# Mutating a minibinder against FliT

The target is the flagellar protein FliT from Desulfovibrionaceae.

Target sequence: MSQCMNLLAQALDAGERELECIASGEVDGIEEAAQERGRLIEEAWSLRETEQVSVDELLEKLQKLKSMQGKLSREARSLHSNLSEDISRMKKQGRRLAGYHKATKVTPLYSRFVSKQG

Starting binder sequence: EDEEEEEEAEEEEEEAEALVALAKDRVKDPAELRRIMRAALEVIRRRADSIGGDDDDGKRYLRIMAIYIKQEFEELVLEQLADDIKEDAIRRQ

In silico complex, binder last:
């Protein structure tokens, strides 16, 4: 088995760990597994030209990775959507966040992250 | 000008989705897609760091948003990688 194929197999393993962490809501684990999966795919791709990997083997692994990615994307989208709903519900119910006191010291201008110079 | 945090959260989600859609239509190079992804994730990370340590819910929300954005970009990367392999196979007929 070429190193390219070995790295792609490791990326699939990382994807399985990522799915488990999404299901449990373990954010640190999601971030770590996703970063490792991306790195493994990137490294495998750079090696494929040198190792002259079979197209059929590459496509087989890519299709497994795409299937895994579809599951990951659906679960991550669901996790994000549920959190967005919880935040919106708290606002409509007048619930306080951790900073109940209106005079919190934080006044963030997050909408300015993208350089929107007039 | 709207300075309320409710509108900022909706704007962030819209900006992130727009960036993914723009990349989907305009970028075919997996390395460039990853570079754009990392830049977007860095912006989100800096915002999470600026929130202050007491607002764990806000930080968790931003980290989950970053996870979602990363997944959208990774999906685009894998589609492009598969397209590249299929194009190479066609050229070798």
């Amino acid at each position: 088995m070429s190193q390219c194929m070995n790295l792609l197999a490791q990326a699939l393993d990382a994807g399985e760990r990522e799915l488990e962490c999404i299901a449990s809501g373990e954010v640190d684990g999601i971030e770590e597994a996703a970063q490792e999966r991306g790195r493994l795919i990137e490294e495998a791709w750079s090696l494929r030209e040198t190792e002259q990997v079979s197209v059929d083997e590459l496509l087989e692994k890519l299709q497994k990775l795409k299937s895994m990615q579809g599951k990951l994307s659906r679960e991550a989208r669901s996790l994000h959507s549920n959190l967005s709903e919880d935040i919106s519900r708290m606002k409509k119910q007048g619930r306080r966040l951790a900073g109940y006191h209106k005079a919190t010291k934080v006044t963030p201008l997050y909408s300015r992250f993208v350089s929107k110079q007039g | 000008e709207d300075e309320e945090e409710e509108e900022e959260a909706e704007e962030e989600e819209e900006e992130a989705e727009a960036l993914v859609a723009l990349a989907k239509d305009r970028v075919k190079d997996p390395a460039e897609l990853r570079r754009i992804m990392r830049a977007a994730l860095e912006v989100i990370r800096r915002r999470a760091d600026s929130i202050g340590g007491d607002d764990d819910d806000g930080k968790r929300y931003l980290r989950i948003m970053a996870i979602y954005i990363k997944q959208e970009f990774e999906e685009l990367v894998l589609e492009q990688l598969a397209d590249d392999i299929k194009e190479d196979a066609i050229r070798r007929q």

All structures and binding effects described here come from computation, not from measurement.

## Round 1: R47Q

In this binder, R47Q did not appreciably alter predicted binding. R47, on the binder's second helix, had no lasting contact with the target, and the shorter, neutral glutamine only brushed target T104 and V106. The binder settled differently, reaching target Y100 and F113 while losing touch with K91. The starting design remained the reference, the best design so far.

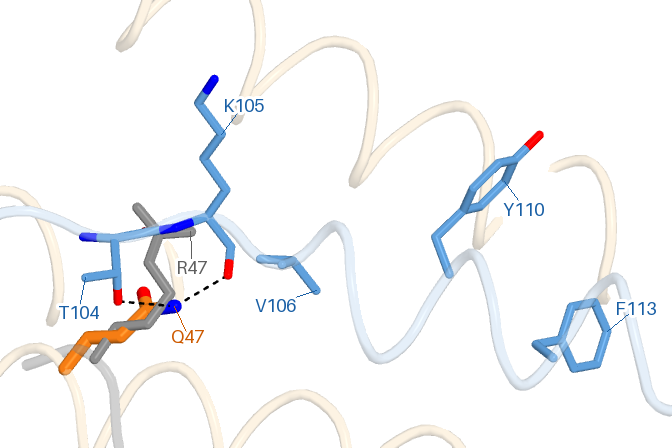
R47Q near target T104, K105 and V106, with the old side chain in gray, the new one in orange and target residues in blue. In every panel, a dashed line is a polar contact in that particular model; the text goes by what most predictions agree on, which may be fewer bonds.

## Round 2: R34I/R47Q/I64V/E75D

The R34I/R47Q/I64V/E75D variant's predicted affinity for the target was roughly maintained. Isoleucine could not keep binder R34's salt bridge to target E42, and Q47 stayed clear of the target. On the third helix, the smaller V64 still lay against target L79, H80 and L83 but no longer reached V27. D75 kept its contact with target Q69 and added a salt bridge to K66. Gains and losses may have cancelled in the shifted pose, and the reference stood.

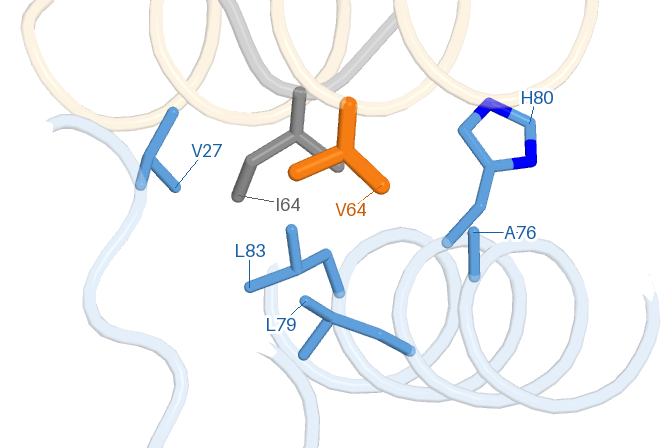
I64V with target V27, L79, H80 and L83.

## Round 3: E5K/E11R/K70N/E72D

With E5K/E11R/K70N/E72D made, the binder was predicted to bind about equally well. Both charge reversals were on the first helix, and neither new side chain engaged the target. On the third helix, N70 only grazed target A34, where the longer lysine had rested, while D72 preserved the salt bridge to target R77. The pose moved, but the mutations themselves had removed little, and none was kept.

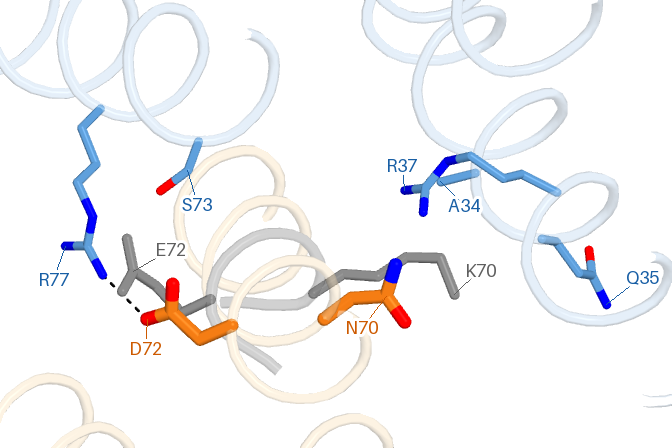
E72D and K70N with target A34, R37, S73 and R77.

## Round 4: R63H

In this binder, R63H left modelled binding essentially unchanged. R63, on the third helix, had formed salt bridges with target D28 and E31. Histidine, shorter and mostly uncharged, lost both but stayed against target V27. As the binder repositioned, its first helix picked up hydrogen bonds to target T104 and the L109 backbone, which may have compensated. The reference did not change.

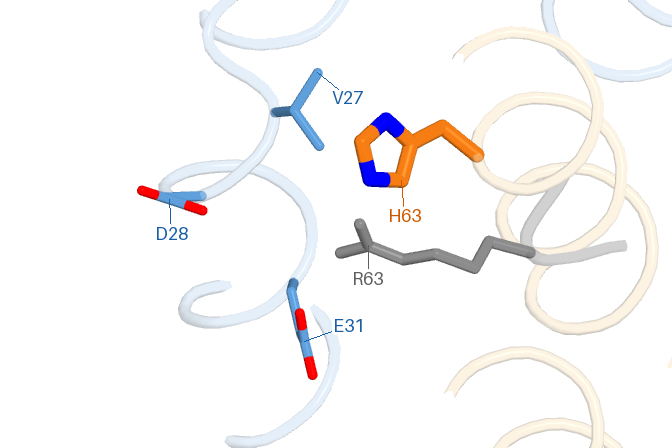
R63H with target V27, D28 and E31.

## Round 5: R46K/R60P/E72D/E74Y

The R46K/R60P/E72D/E74Y variant's predicted affinity fell sharply. Binder position 46 was away from the target with either residue. Proline removed R60's hydrogen bond to the target G25 backbone, while D72 held on to target R77 and added a hydrogen bond to S73. Y74 put an aromatic ring against target Q69, in place of an acid that had lightly touched R37.

The binder shifted, losing its salt bridges to target E42 and bringing its K24 close to the like-charged target R77. No single mutation could be blamed, and the set was dropped.

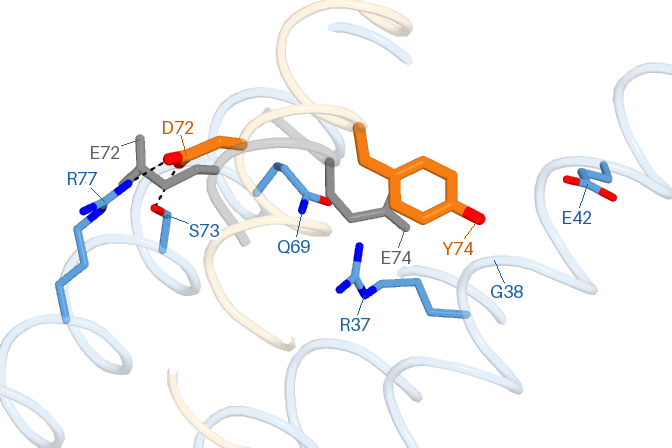
E74Y and E72D with target R37, Q69, S73 and R77.

## Round 6: Y61D

When Y61D was made, the binder was expected to bind about as well as the reference. Y61, on the third helix, had lain against target L83, S84 and I87. Aspartate kept those neighbours despite its size and charge, and added a hydrogen bond to target H80. The ring therefore seemed dispensable in this design. The salt bridges to target E42 disappeared here too, without evident cost. Y61 was retained.

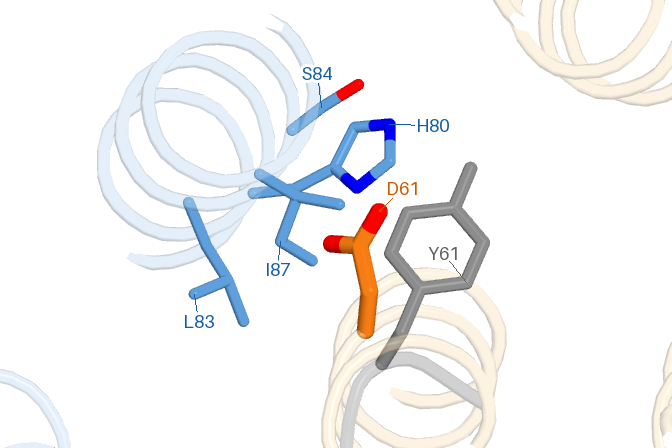
Y61D with target H80, L83, S84 and I87.

## Round 7: R60P

In this binder, R60P alone made little difference to predicted binding. Binder R60's hydrogen bond to target G25 and its contact with V27 were lost, and proline merely skimmed target L83. Proline usually disrupts helices, but position 60 lies near the start of the third helix, where it may be easier to accommodate. R60P by itself thus did not explain round 5. The reference stayed.

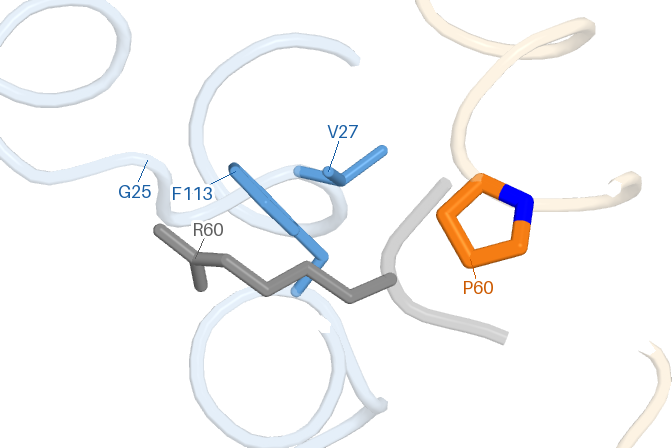
R60P with target G25, V27 and F113.

## Round 8: E13D

The E13D variant's computed affinity was about the same as the reference's. This first-helix acid sat at the edge of the interface, just touching target H80, and the shorter aspartate was similarly loose against H80 and S84. A change of pose traded contact with target K91 for contacts with L109 and Y110. The mutation was not kept.

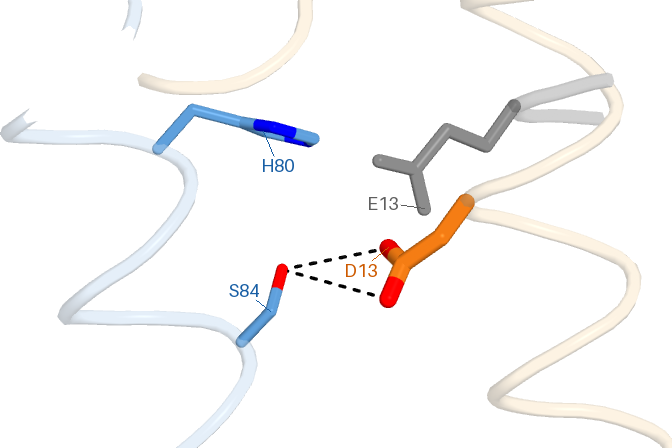
E13D with target H80 and S84.

## Round 9: Q71Y

With Q71Y made, the binder was predicted to bind the target better. Q71, in the middle of the third helix, had hydrogen-bonded to target E18, R37 and Q69 and touched L72 and S73. Tyrosine kept only the hydrogen bond to E18, but made close contact with target E18, Q69, L72, S73 and A76. Nearby, binder E74 formed a salt bridge with target R37.

The likely explanation is that the ring filled this partly hydrophobic site more fully, while its hydroxyl still gave E18 a partner. The Q71Y variant became the reference.

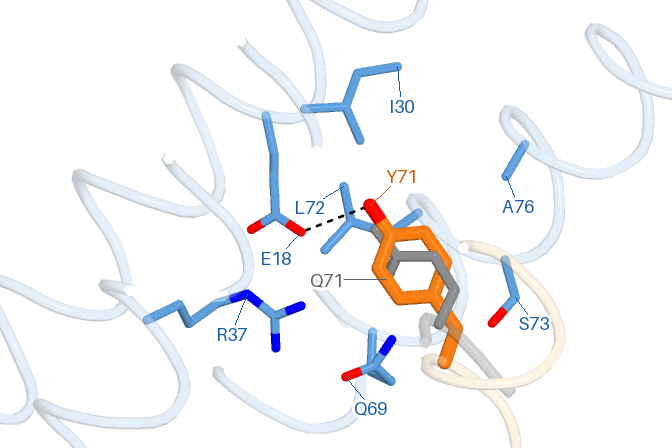
Q71Y with target E18, R37, Q69, L72, S73 and A76.

## Round 10: R60H/Y61L/Y68L/Y71W

In this binder, R60H/Y61L/Y68L/Y71W greatly reduced predicted binding. All four positions lie on the third helix. H60 lost the hydrogen bond to target G25, L61 kept its predecessor's neighbours, and L68 touched target S73 and A76 as well as R77. The bulkier W71 reached target I22, I30 and A34 but gave up the hydrogen bond to E18.

Since positions 60 and 61 had each tolerated drastic changes, suspicion fell on 68 and 71, though neither mutation was tested alone. Extra hydrophobic contact was evidently not enough, and the reference held.

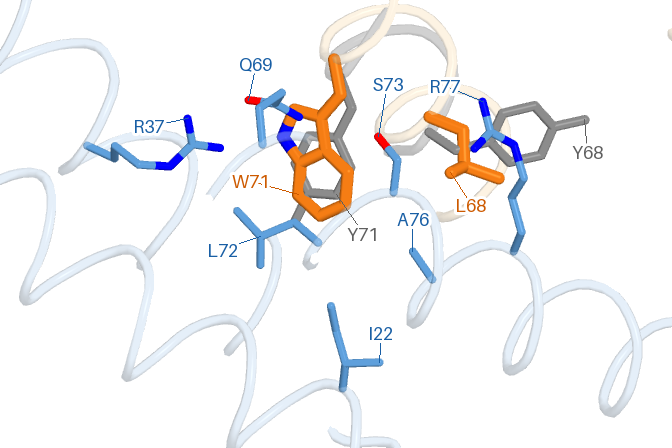
Y71W and Y68L with target I22, R37, S73, A76 and R77.

## Round 11: M65Q

The M65Q variant's predicted affinity decreased. M65, on the third helix, had only glanced off target H80, and the similarly sized but polar glutamine sat more closely against it. Elsewhere, binder K70 lost contact with target A34. These small changes did not explain the decline. Methionine was retained.

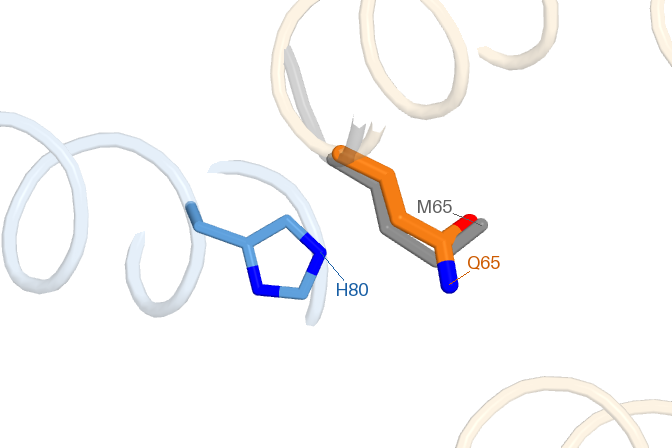
M65Q beside target H80, with the old binder laid onto the new pose.

## Round 12: A31H/E72R/I85V/D88E

When A31H/E72R/I85V/D88E was made, the binder was expected to bind better. Position 31, on the second helix, remained off the interface. R72 lightly touched target S73, whereas the glutamate had lightly touched R77. Toward the end of the third helix, V85 kept the hydrophobic contacts with target W45, L58 and L59 but let go of V55, and E88 preserved the salt bridge to target R48.

The clearest gains lay elsewhere, in a loop near the target's C-terminus. Binder E15 and R47 hydrogen-bonded to the backbone of target L109 and T107, respectively, and binder V43 met L109. This grip may have helped, but it could not be traced to any one mutation. All four were carried into the new reference.

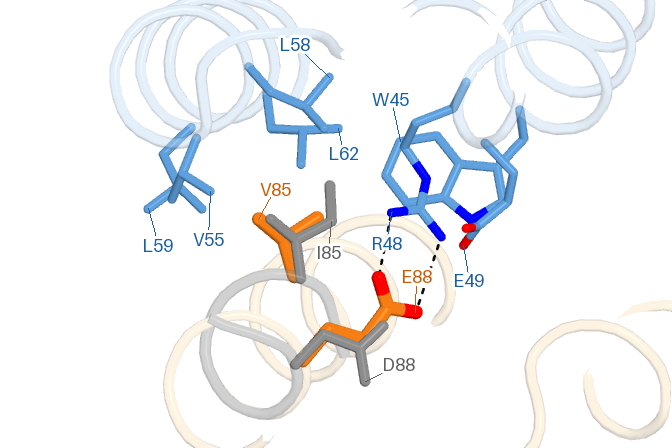
I85V and D88E with target W45, R48, V55, L58 and L59, with the old binder laid onto the new pose.

## Round 13: E1A/A23D/R47L/Y61Q

In this binder, E1A/A23D/R47L/Y61Q reduced modelled binding. The binder's first residue touched nothing before or after, but the other sites changed partners as the pose moved. D23, on the first helix, hydrogen-bonded to target L83 and S84, where alanine had been near F113. Q61 hydrogen-bonded to target D86 instead of H80. L47 lay against target I87, M90 and K91, abandoning arginine's hold on T104, K105, T107 and L109.

Binder E15 also lost its hydrogen bond to target L109, so release of that loop was a plausible cause. The set was discarded.

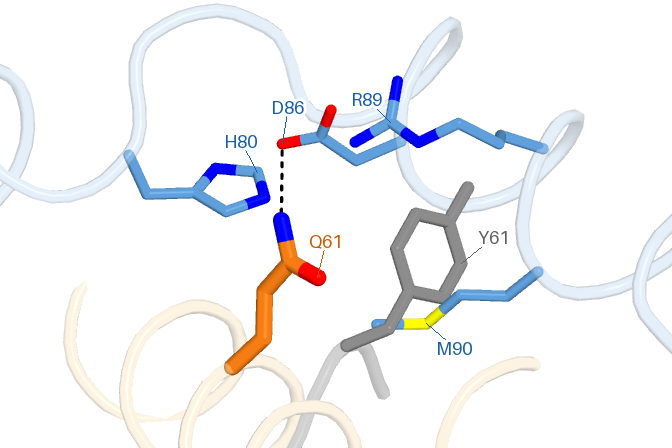
Y61Q with target H80, D86 and M90, with the old binder laid onto the new pose.

## Round 14: A82I

The A82I variant's predicted affinity was largely maintained. A82, on the third helix, had scarcely reached target L59 and L62. The larger isoleucine settled against target L62, Q63 and K66, and binder E79 also met K66. There was apparently room for a branched side chain, but filling it brought no clear benefit, and the reference kept alanine.

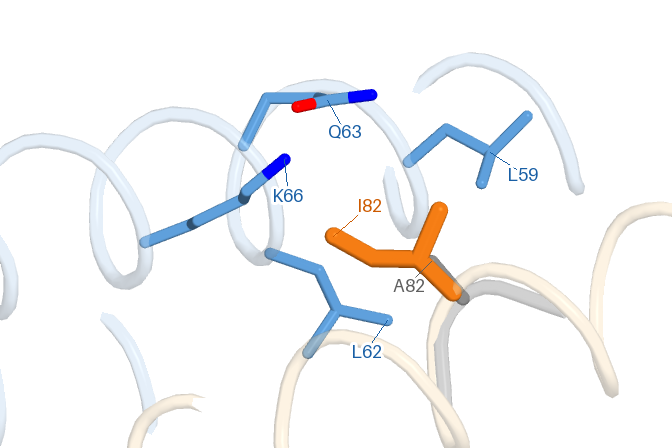
A82I with target L59, L62, Q63 and K66.

## Round 15: A89L

With A89L made, the binder was predicted to bind about equally well. Near the end of the third helix, alanine already touched target V55, and leucine found no further partner. Next door, binder E88 lost its salt bridge to target R48, while a few contacts appeared elsewhere. A small side chain seemed sufficient, and the reference was unchanged.

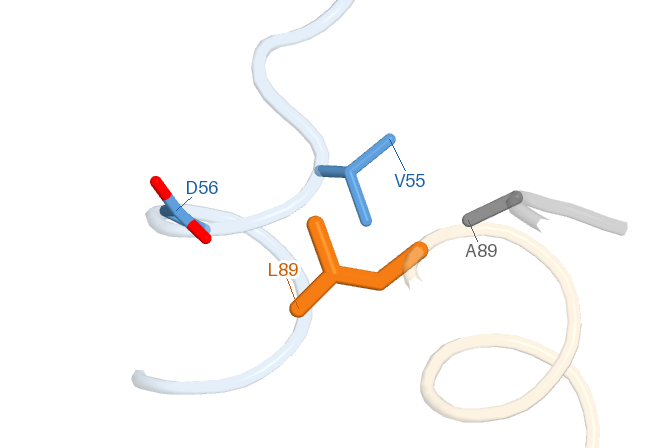
A89L with target V55 and D56.

## Round 16: R47N/R72H/E74S/E75A

In this binder, R47N/R72H/E74S/E75A weakened predicted binding substantially. The short N47 only brushed target V106, losing arginine's hydrogen bond to the T107 backbone and its surrounding contacts. H72 did not engage the target. S74 still touched target Q69 but could not form the salt bridge to R37, and A75 lost the hydrogen bond to target S73.

The binder also shifted. Removing polar links from both the second and third helices may have been too much at once, and none of the mutations was kept.

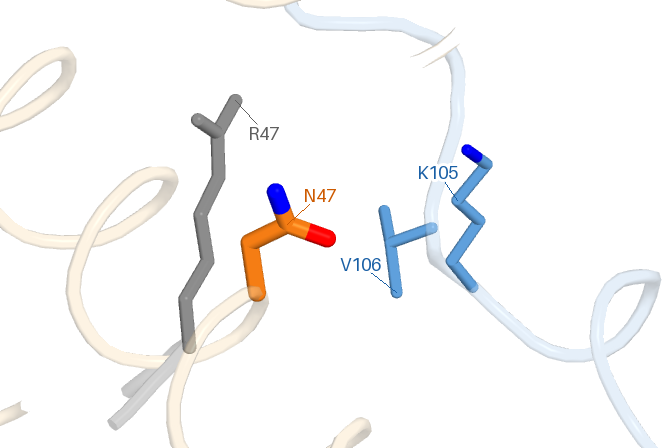
R47N near target K105 and V106, with the old binder laid onto the new pose.

## Round 17: I44K/I64V/E74M/L81M

The I44K/I64V/E74M/L81M variant's computed affinity dropped steeply. I44, on the second helix, had rested against target L109, and the charged lysine did not. Binder E15, V43 and R47 lost links to the same loop. V64 again fell short of target V27, and M74 lost the salt bridge to target R37. M81 added target I41 and L62 to its contact with W45.

I64V had been part of a neutral set in round 2, making I44K and E74M likelier, though unproven, causes. The reference stood.

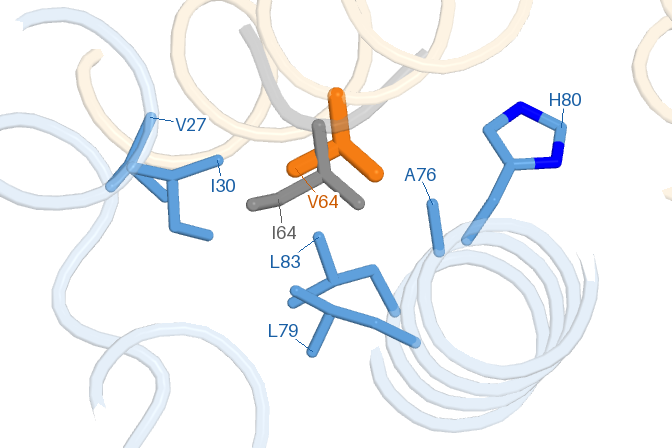
I64V with target V27, L79, H80 and L83.

## Round 18: M65Q

When M65Q was made in the current reference, the binder was expected to bind about equally well. This time methionine lay against target H80 and glutamine only grazed it, the reverse of round 11. Closeness to H80 therefore did not account for the two outcomes, and the mutation's effect may depend on the surrounding design. M65 stayed.

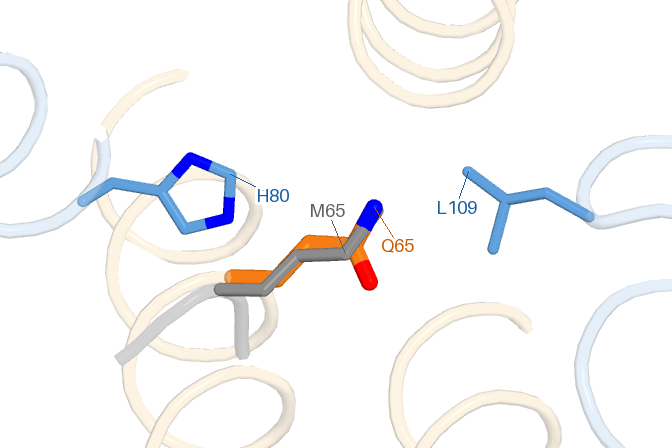
M65Q with target H80 and L109.

## Round 19: E75A

In this binder, E75A had little effect on predicted binding. Alanine gave up the hydrogen bond to target S73 and most of the contact with Q69, although binder Y71 gained a backbone hydrogen bond to Q69. E75 thus appeared dispensable, and its loss alone did not explain round 16. The mutation was not carried forward.

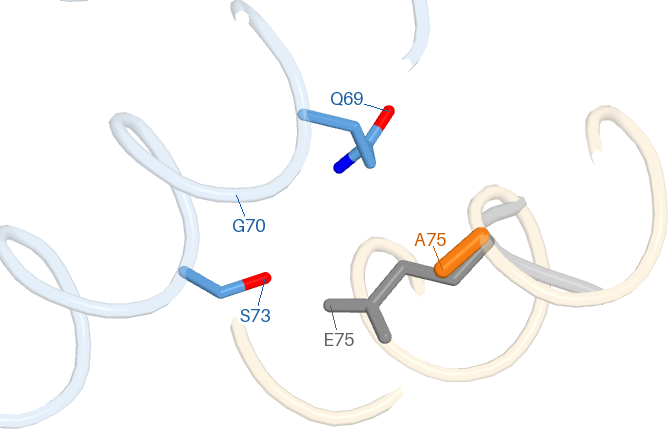
E75A with target Q69, G70 and S73.

## The final design

The best design was the reference from round 12, carrying A31H/Q71Y/E72R/I85V/D88E. Its predicted binding was far better than the starting design's, and its interface was modelled with confidence.

Final binder sequence: EDEEEEEEAEEEEEEAEALVALAKDRVKDPHELRRIMRAALEVIRRRADSIGGDDDDGKRYLRIMAIYIKYRFEELVLEQLADDVKEEAIRRQ

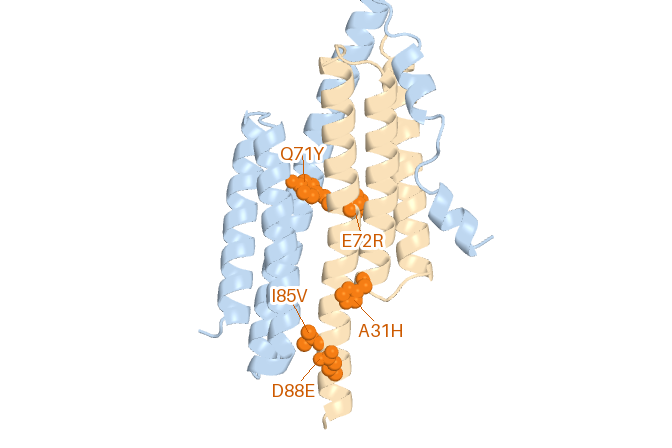
The final complex, with the target in pale blue, the binder in pale orange and side chains that differ from the start as orange spheres.

## What FliT wants from a binder

The predictions favored a long helix with hydrophobic side chains along the target's helices: binder I64 against target V27, L79 and L83, I67 against I30, L78 against L65, and L81 and V85 around W45. The best-supported single choice was tyrosine at binder position 71, with its ring against target L72 and A76 and a hydrogen bond to E18.

They also favored holding the target's C-terminal region, with hydrophobic binder residues L19, V43 and I44 around target L109, and R47 and E15 bonding to the loop backbone. Once that grip had formed, every set that replaced R47 or I44 was predicted to bind worse. An acid at binder position 74, facing target R37, also looked worth keeping, since every set that removed it fared much worse. Both conclusions rest on combined mutations.

The changes to avoid, on these predictions, were a charge at binder position 44, a shorter neutral residue at 47 once it holds the loop, loss of the acid at 74 and, tentatively, tryptophan at 71. Binder positions 60, 61, 63 and 75 each tolerated a substitution alone, and extra bulk at 82 or 89 brought no predicted gain.